An acidic surface with little exposed hydrophobic area poses a chemical problem: a binder must replace the water around carboxylates while finding enough nonpolar surface to pack against. This site on DNA phosphorothioation-associated protein 4, from Gammaproteobacteria, combined acidic helices with a nearby arginine, a few aliphatic side chains and a tail ending in tyrosine.

Target sequence: MIDRVRKPEKFEGLLKQLKEEEKIFSSYKDILIFAACLAKSRQVREPFLKSSEPIPLHIFSGEFDMAVINAIAITEQNDYEIQFLSEENQERKIMIFEEYAAAGLQIIEDEVLSRGKSVLESFIELLADEEADKNLLGDISSLAY

Starting antibody Fv: VH: EVQLVESGGGLVQPGGSLRLSCAASEFTVRIYYMSWVRQAPGKGLEWVSVILANGKIYYADSVKGRFTISRDSSKNTLYLQMNSLRAEDTAVYYCARGRHGRPFDYWGQGTLVTVSS VL: DIQMTQPPSPLFASVGDRVTITCRASQSISDSLAWYQQKPGKAPKLLIYKASNLHSGVPSRFSGSGSETEFTLTISSLQPDDFATYYCQQYKSYPLTFGQGTKVEIK

Modelled complex:
């Protein structure tokens, strides 16, 4: 039984920066939740092999955290089967979340940190862009983009 | 600042081949949608091909079977291999970035391909 | 294939004018429509996406409206920098298609 959520070693510096230096997030868990939602909205998912110190799964104990993880997992199956959310599928569910979070961290690095302006300003612009782009129901339609 | 720089254009005879490159900086090509769009002299814009983040590829009918889009993540570069070139392929070829829900948000400067005898 | 139709070029206007450019799709594209500005010898620049969303860095005098098959780009007060060719483009389905362009020229 999986009891931890991995985070990519590649982004350990980014995670530390967002939480400890810029203080935009108060926890690594919240960064991963945000990153996974961002990547899901962009339809981007990235596997990774090397992980840093994982986060105990019980840290994701809030109703919102588990709702996000479950929602990402069930929409990934394209048939919305509720039984996929059972404990027998927990390892696969967590792996899907981890891969979306990894892709989301890459988006944040590209669009927030690589801009040559303040991190906070760039992050605000990203949030404004994502609010304008909200189209989760459109993600399951046959859109070209 | 996001930049896309195309290269590899030039003069080529009908039936010839040419490979275009688009070097990307300040973003990761693999996690975006990458397209080629062309514009014949004095004409409008025509979409040529796209490679999506998940690797799915689409082509315009006019180039299908003759052109091949690809990318190299290690070089952060997009390519267009053009074979069996025709006079009607003469155009400026632009590299363009997009993402789900927002097409062609950044464009390169273009590279000119001229197909004539 | 979805054909995109724009009005005949050129459209003549003066600085300060309110300019409207229309675009019609041959079938519904919902709101999956973008507008681009292109100046001679330059690459296009994205202005509007999803029919009405202003792209980052685009002046607020630009706006977009419409859905399904009928779309409009509006420039509320034309500036000297706005004399250019404007293209609409659908991204609902492949192949991606552009309108033929509408050139805004000085009157």

Antibody residues are labelled VH or VL and numbered sequentially along each chain; residues without a chain label belong to the target. All structures and binding effects were computed by a model, not measured. Each design added mutations to the parent sequence, the best one found up to that point.

## Design 1

VH F27Y + VH Y32R + VL Y91Q was expected to hurt binding severely. In the parent sequence, VH F27 grazed D110, VH Y32 hydrogen-bonded to E111, and VL Y91 lay against Y145. The mutant could not be placed reliably on the target. Losing aromatic rings may have mattered, but no mutation could be blamed individually.

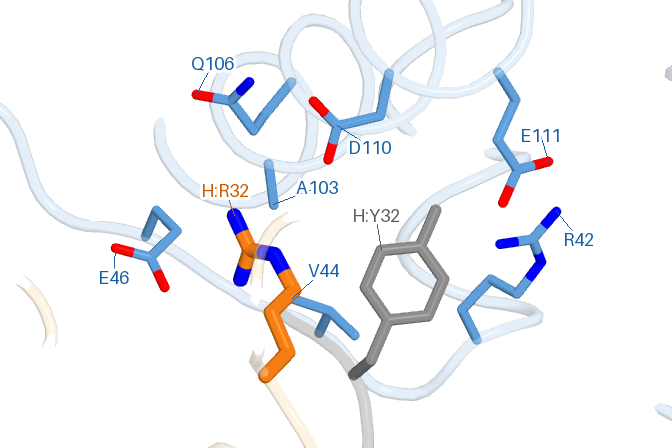
VH Y32R overlaid on the parent pose, with the old side chain gray, the new one orange, and target residues including D110 and E111 blue. Each close-up shows one of several predicted models, with close polar atoms joined by dashes; some don't hold up in repeat predictions, and the text doesn't count them.

## Design 2

VH I31M + VH P103D + VL Y94N was expected to give a weaker binder. VH M31 traded I107 for A103, VH D103 lost the proline's packing against Y145, and VL N94 hydrogen-bonded to the backbone of Y145 instead of A144. The antibody shifted, and VH R99 lost its salt bridges to E130 and D133. A carboxylate was plausibly a poor substitute for a nonpolar ring beside tyrosine.

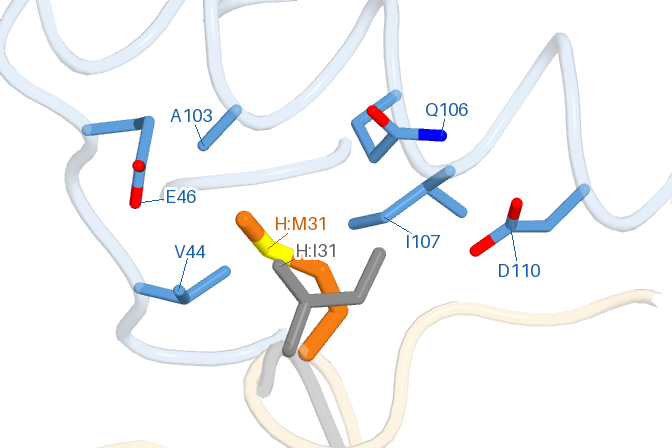
VH I31M among target V44, E46, A103, Q106 and I107.

## Design 3

With VH I31N + VH R99Y + VL K92M, much weaker binding was expected. Previously, VH I31 had nestled among V44, E46, Q106 and I107, VH R99 had paired with D129, E130 and D133, and VL K92 had bonded to A144 backbone to backbone. No dependable pose emerged. Removing a hydrophobic anchor and a well-paired positive charge could both have contributed.

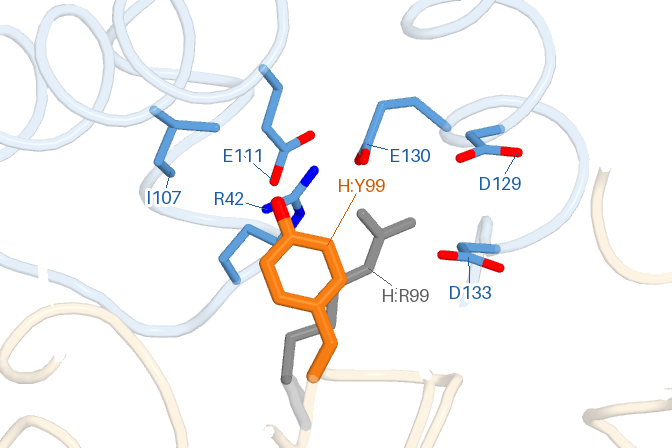
VH R99Y overlaid on the parent pose, near target R42, D129, E130 and D133.

## Design 4

The combination VH I31S + VH Y33I + VH R102H was expected to hurt greatly. It shrank the well-packed VH I31, removed the VH Y33 ring from beside Y145, and replaced the arginine bridging D129 and D133. The new contacts were uncertain, although histidine, mostly uncharged at neutral pH, would probably pair less well with aspartates.

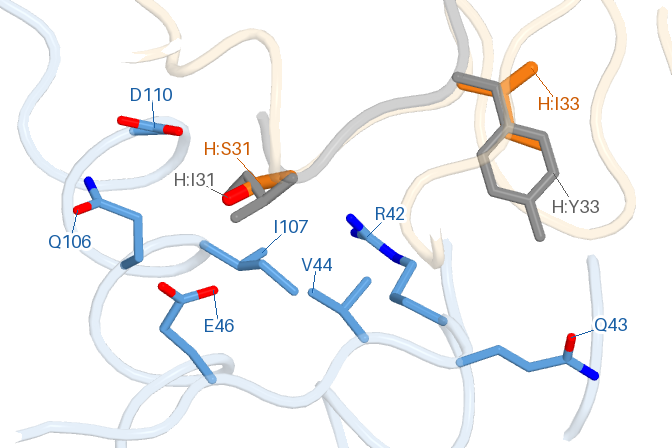
VH I31S + VH Y33I with target Q43, V44, E46, Q106 and I107.

## Design 5

VL Y91F alone was expected to leave binding about the same. Phenylalanine kept the packing against Y145, while its backbone hydrogen bond moved from Y145 to A144, and VH H100 gained one to the Y145 backbone. The hydroxyl of VL Y91 therefore seemed dispensable. The starting Fv remained the parent sequence.

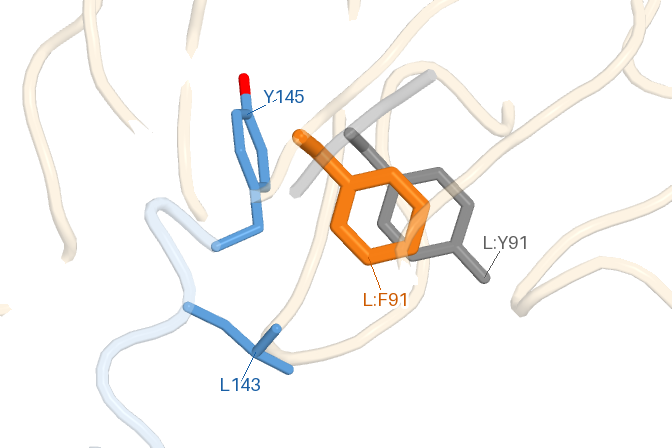
VL Y91F beside target L143 and Y145.

## Design 6

Little change in binding was expected from VH Y33F + VL Y49E + VL Y91F. Both phenylalanines still rested against Y145. The framework residue VL Y49 had hydrogen-bonded to D133, whereas glutamate sat near the like-charged D129. The pose shifted, VL N53 lost its bond to A132, and VH R102 gained one to the D129 backbone. Gains and losses may have cancelled, and the mutations were not kept.

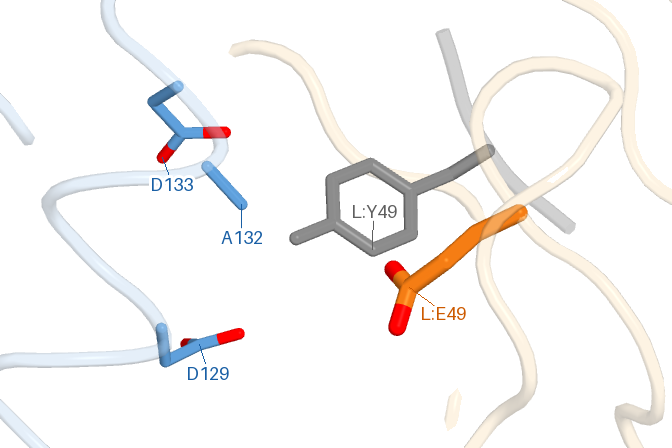
VL Y49E near target D129, A132 and D133.

## Design 7

VH R102K was expected to help. Arginine at this CDR-H3 position had bridged D129 and D133; lysine paired with D129 only. VL Y49 switched its hydrogen bond from D133 to D129, and VL N53 gained packing against A132. The slimmer cation may have let its neighbours settle better, outweighing the lost salt bridge. This design became the parent sequence.

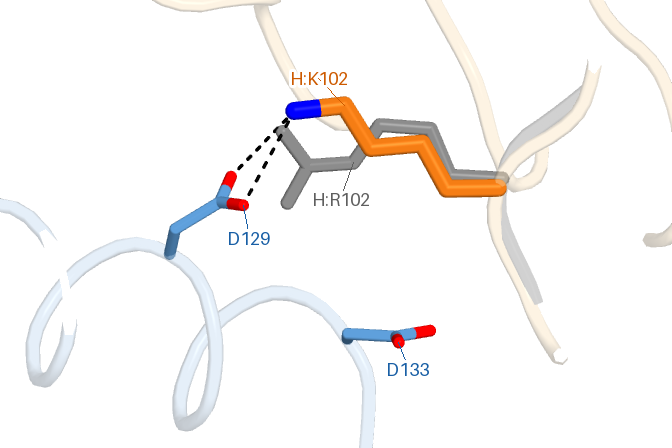
VH R102K with target D129 and D133.

## Design 8

A weaker binder was expected from VH T28H + VH R30H + VL Y49K. VH H28 preserved the hydrogen bonds to Q106 and D110, and VL K49 turned a hydrogen bond with D129 into a salt bridge. However, VH H30 reduced the salt bridge with E46 to a hydrogen bond, VH I31 lost E46, and VH S35 and VH V50 lost Y145. These losses may have outweighed the new charge pair.

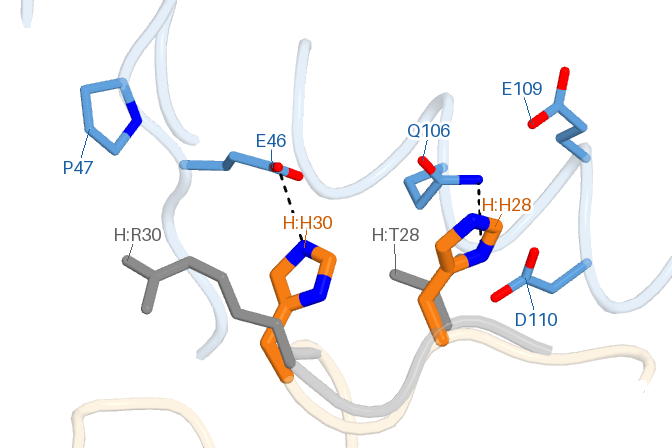
VH T28H + VH R30H near target E46, Q106 and D110.

## Design 9

On its own, VH A53M was expected to hurt badly. Alanine in CDR-H2 had touched V44, and methionine reached Q43 as well. Yet VH S35, VH V50 and VH H100 all lost interactions with Y145. The long side chain probably acted as a wedge, adding local contact while disturbing the fit around the target's tail.

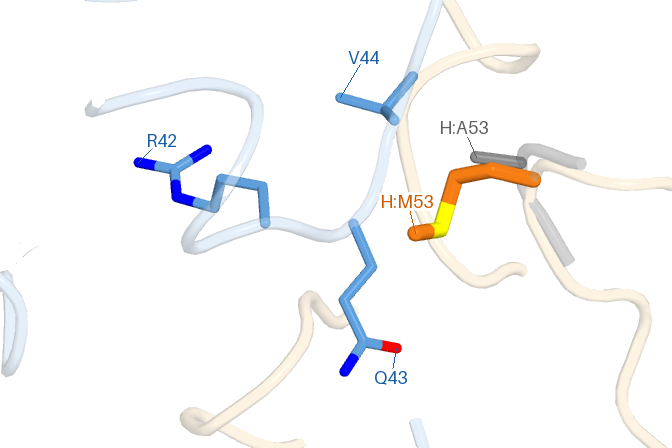
VH A53M beside target R42, Q43 and V44.

## Design 10

VH G98F + VH G101I was expected to produce a far weaker binder. VH G98 had brushed Y145, and VH G101 had shared a backbone hydrogen bond with it. The model found no convincing placement for the mutant. Glycine takes little room and permits unusual backbone angles, so bulky replacements may have crowded the tail or distorted CDR-H3.

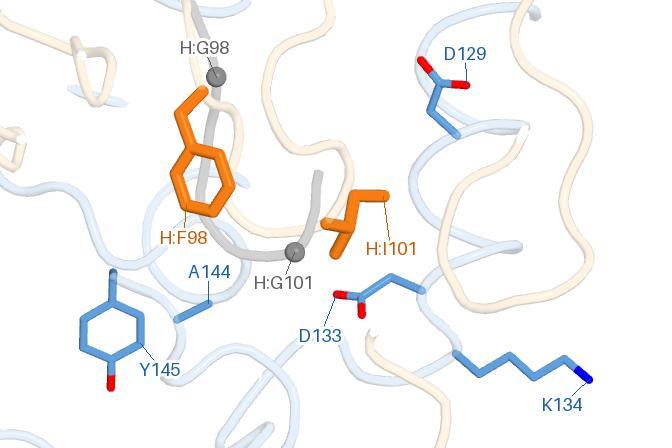
VH G98F + VH G101I with target D129, D133, A144 and Y145.

## Design 11

Stronger binding was expected with VH E26N + VH Y33N. VH N26, like the glutamate, only skimmed D110 and S114, but removing its charge may have eased repulsion. VH N33 still packed against Y145. Nearby, VH H100 and VH F104 gained interactions with Y145 as VH S35 and VH V50 lost theirs, and VL Y91 reached L143. Either mutation could have been responsible, and both joined VH R102K in the parent sequence.

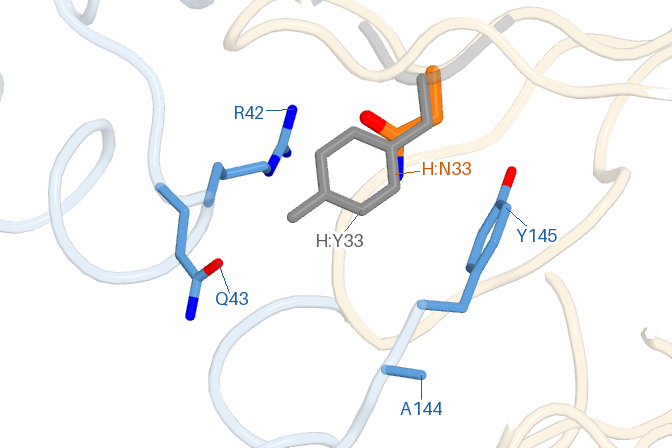
VH Y33N near target R42, Q43, A144 and Y145.

## Design 12

VH R97Y + VL D31A was expected to hurt substantially. The original residues had made only glancing contact, with Y145 and N135 respectively, and neither replacement engaged the target consistently. VH R99 moved from R42 to E111, VH H100 gained hydrogen bonds, and VH F27 lost D110. Direct contacts did not explain so large an effect; VH R97 may have supported the shape of CDR-H3.

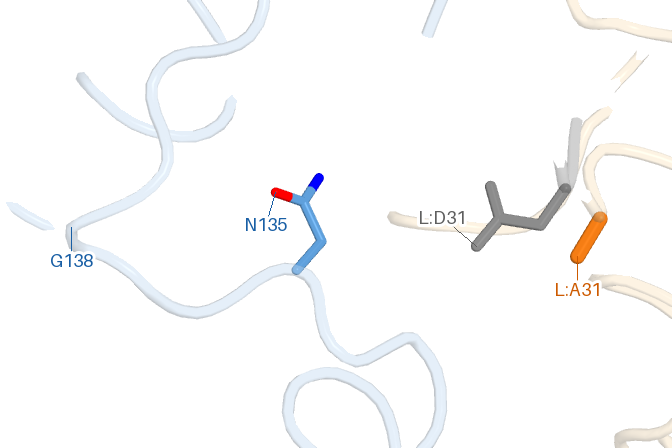
VL D31A near target N135 and G138.

## Design 13

For VH Y32R + VH P103R, the expectation was a much weaker binder. VH Y32 had packed against and hydrogen-bonded to E111, while VH P103 had pressed against Y145. The mutant had no trustworthy pose. Extra positive charge apparently could not replace those fitted rings, even on an acidic target.

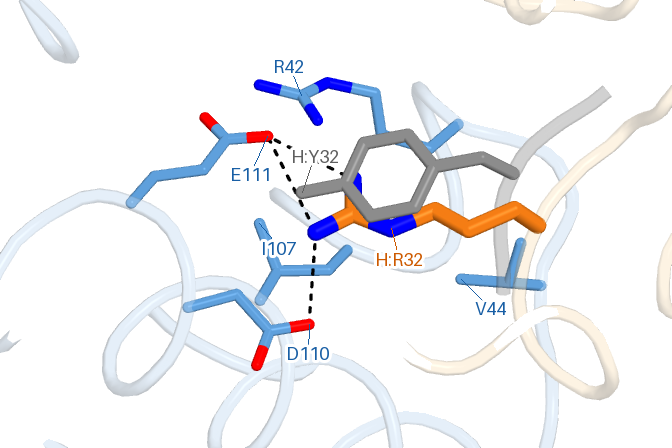
VH Y32R with target R42, I107, D110 and E111.

## Design 14

The single mutation VH T28D was expected to hurt sharply. Aspartate retained the packing against Q106 and the backbone bond to D110, but lost threonine's side-chain hydrogen bonds to both. Farther away, VH R99 lost its salt bridge to D129. The likely cause was replacing a hydroxyl donor with a carboxylate next to the acidic D110.

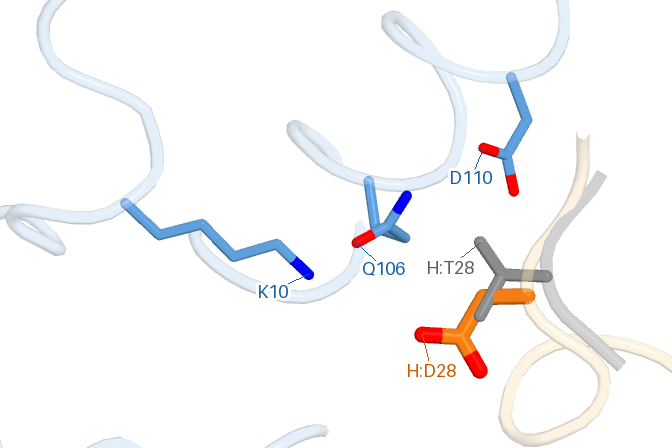
VH T28D near target K10, Q106 and D110.

## Design 15

Together, VH A53P + VH D105N + VL Y91F were expected to help. VH P53 kept alanine's contact with V44, VL F91 stayed against L143 and Y145, and VH position 105 had no stable target contact before or after. Some contacts with D129 were lost, so the interface offered no clear explanation. Proline may have stiffened CDR-H2, or removing an acid may have improved charge balance. All three entered the parent sequence.

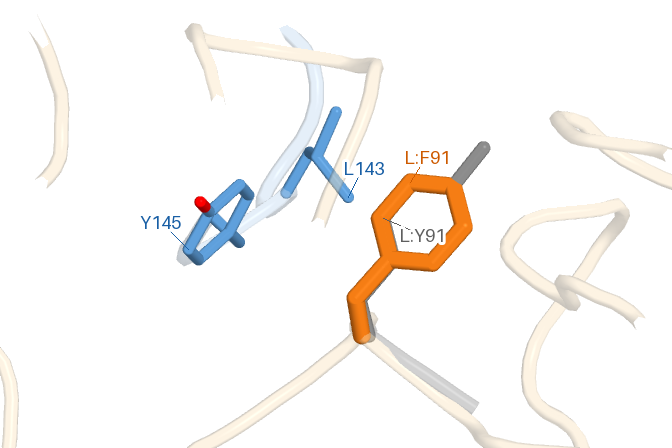
VL Y91F with target L143 and Y145.

## Design 16

VH I31L + VL Y94L was expected to yield a far weaker binder. VH L31 held on to Q106 but lost V44, E46 and I107, while VL L94 touched L143 instead of A144. VH G101 also lost its backbone bond to Y145. Isoleucine's branching may have suited the patch better than leucine's, though the VL mutation could equally have done the damage.

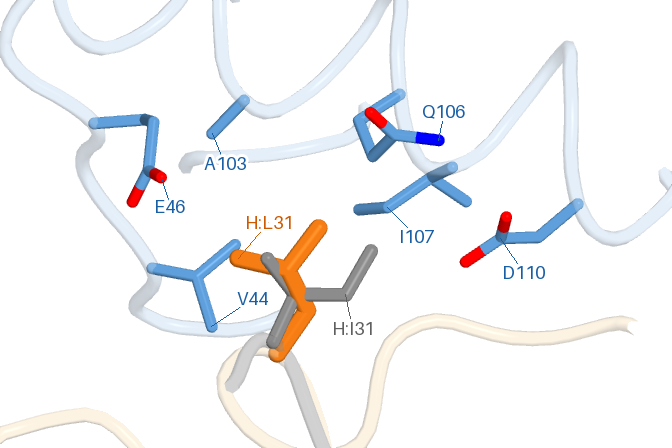
VH I31L among target V44, E46, Q106 and I107.

## What the predictions favored

Design 15 was the best overall and was expected to be a much stronger binder than the starting Fv. It carried VH E26N + VH Y33N + VH A53P + VH R102K + VH D105N + VL Y91F.

Final sequence: VH: EVQLVESGGGLVQPGGSLRLSCAASNFTVRIYNMSWVRQAPGKGLEWVSVILPNGKIYYADSVKGRFTISRDSSKNTLYLQMNSLRAEDTAVYYCARGRHGKPFNYWGQGTLVTVSS VL: DIQMTQPPSPLFASVGDRVTITCRASQSISDSLAWYQQKPGKAPKLLIYKASNLHSGVPSRFSGSGSETEFTLTISSLQPDDFATYYCQQFKSYPLTFGQGTKVEIK

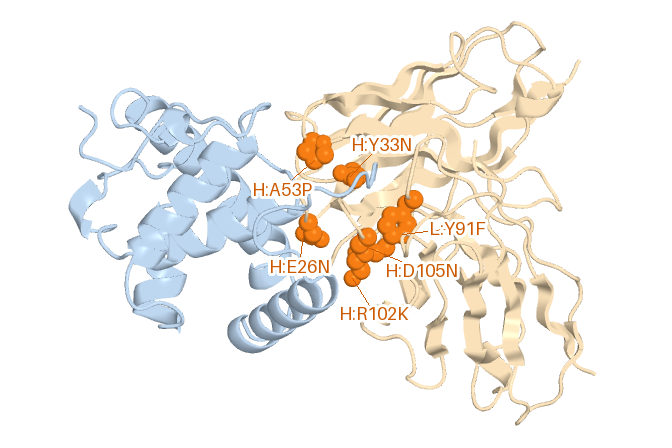
The final complex, with the target pale blue, the antibody pale orange, and side chains that differ from the start as orange spheres.

The predictions favored positive charges placed directly against target acids: VH R30 at E46, VH R99 at D129 and D133, and lysine over arginine at VH 102 beside D129. Around Q106, D110 and E111, they favored the hydroxyl donors VH T28 and VH Y32. The V44 patch suited isoleucine at VH 31, although its replacements were only tested alongside other mutations, and a compact alanine or proline at VH 53.

At the target's tail, the predictions favored a close fit around Y145, built from VH H100, VH G101, VH P103, VH F104, VL L96 and an aromatic ring at VL 91; VH 33 did not need a ring. They argued most directly against aspartate at VH 28 and a long side chain at VH 53. Combined mutations also warned against enlarging the CDR-H3 glycines or putting charges in place of the packed rings at VH 32 and VH 103.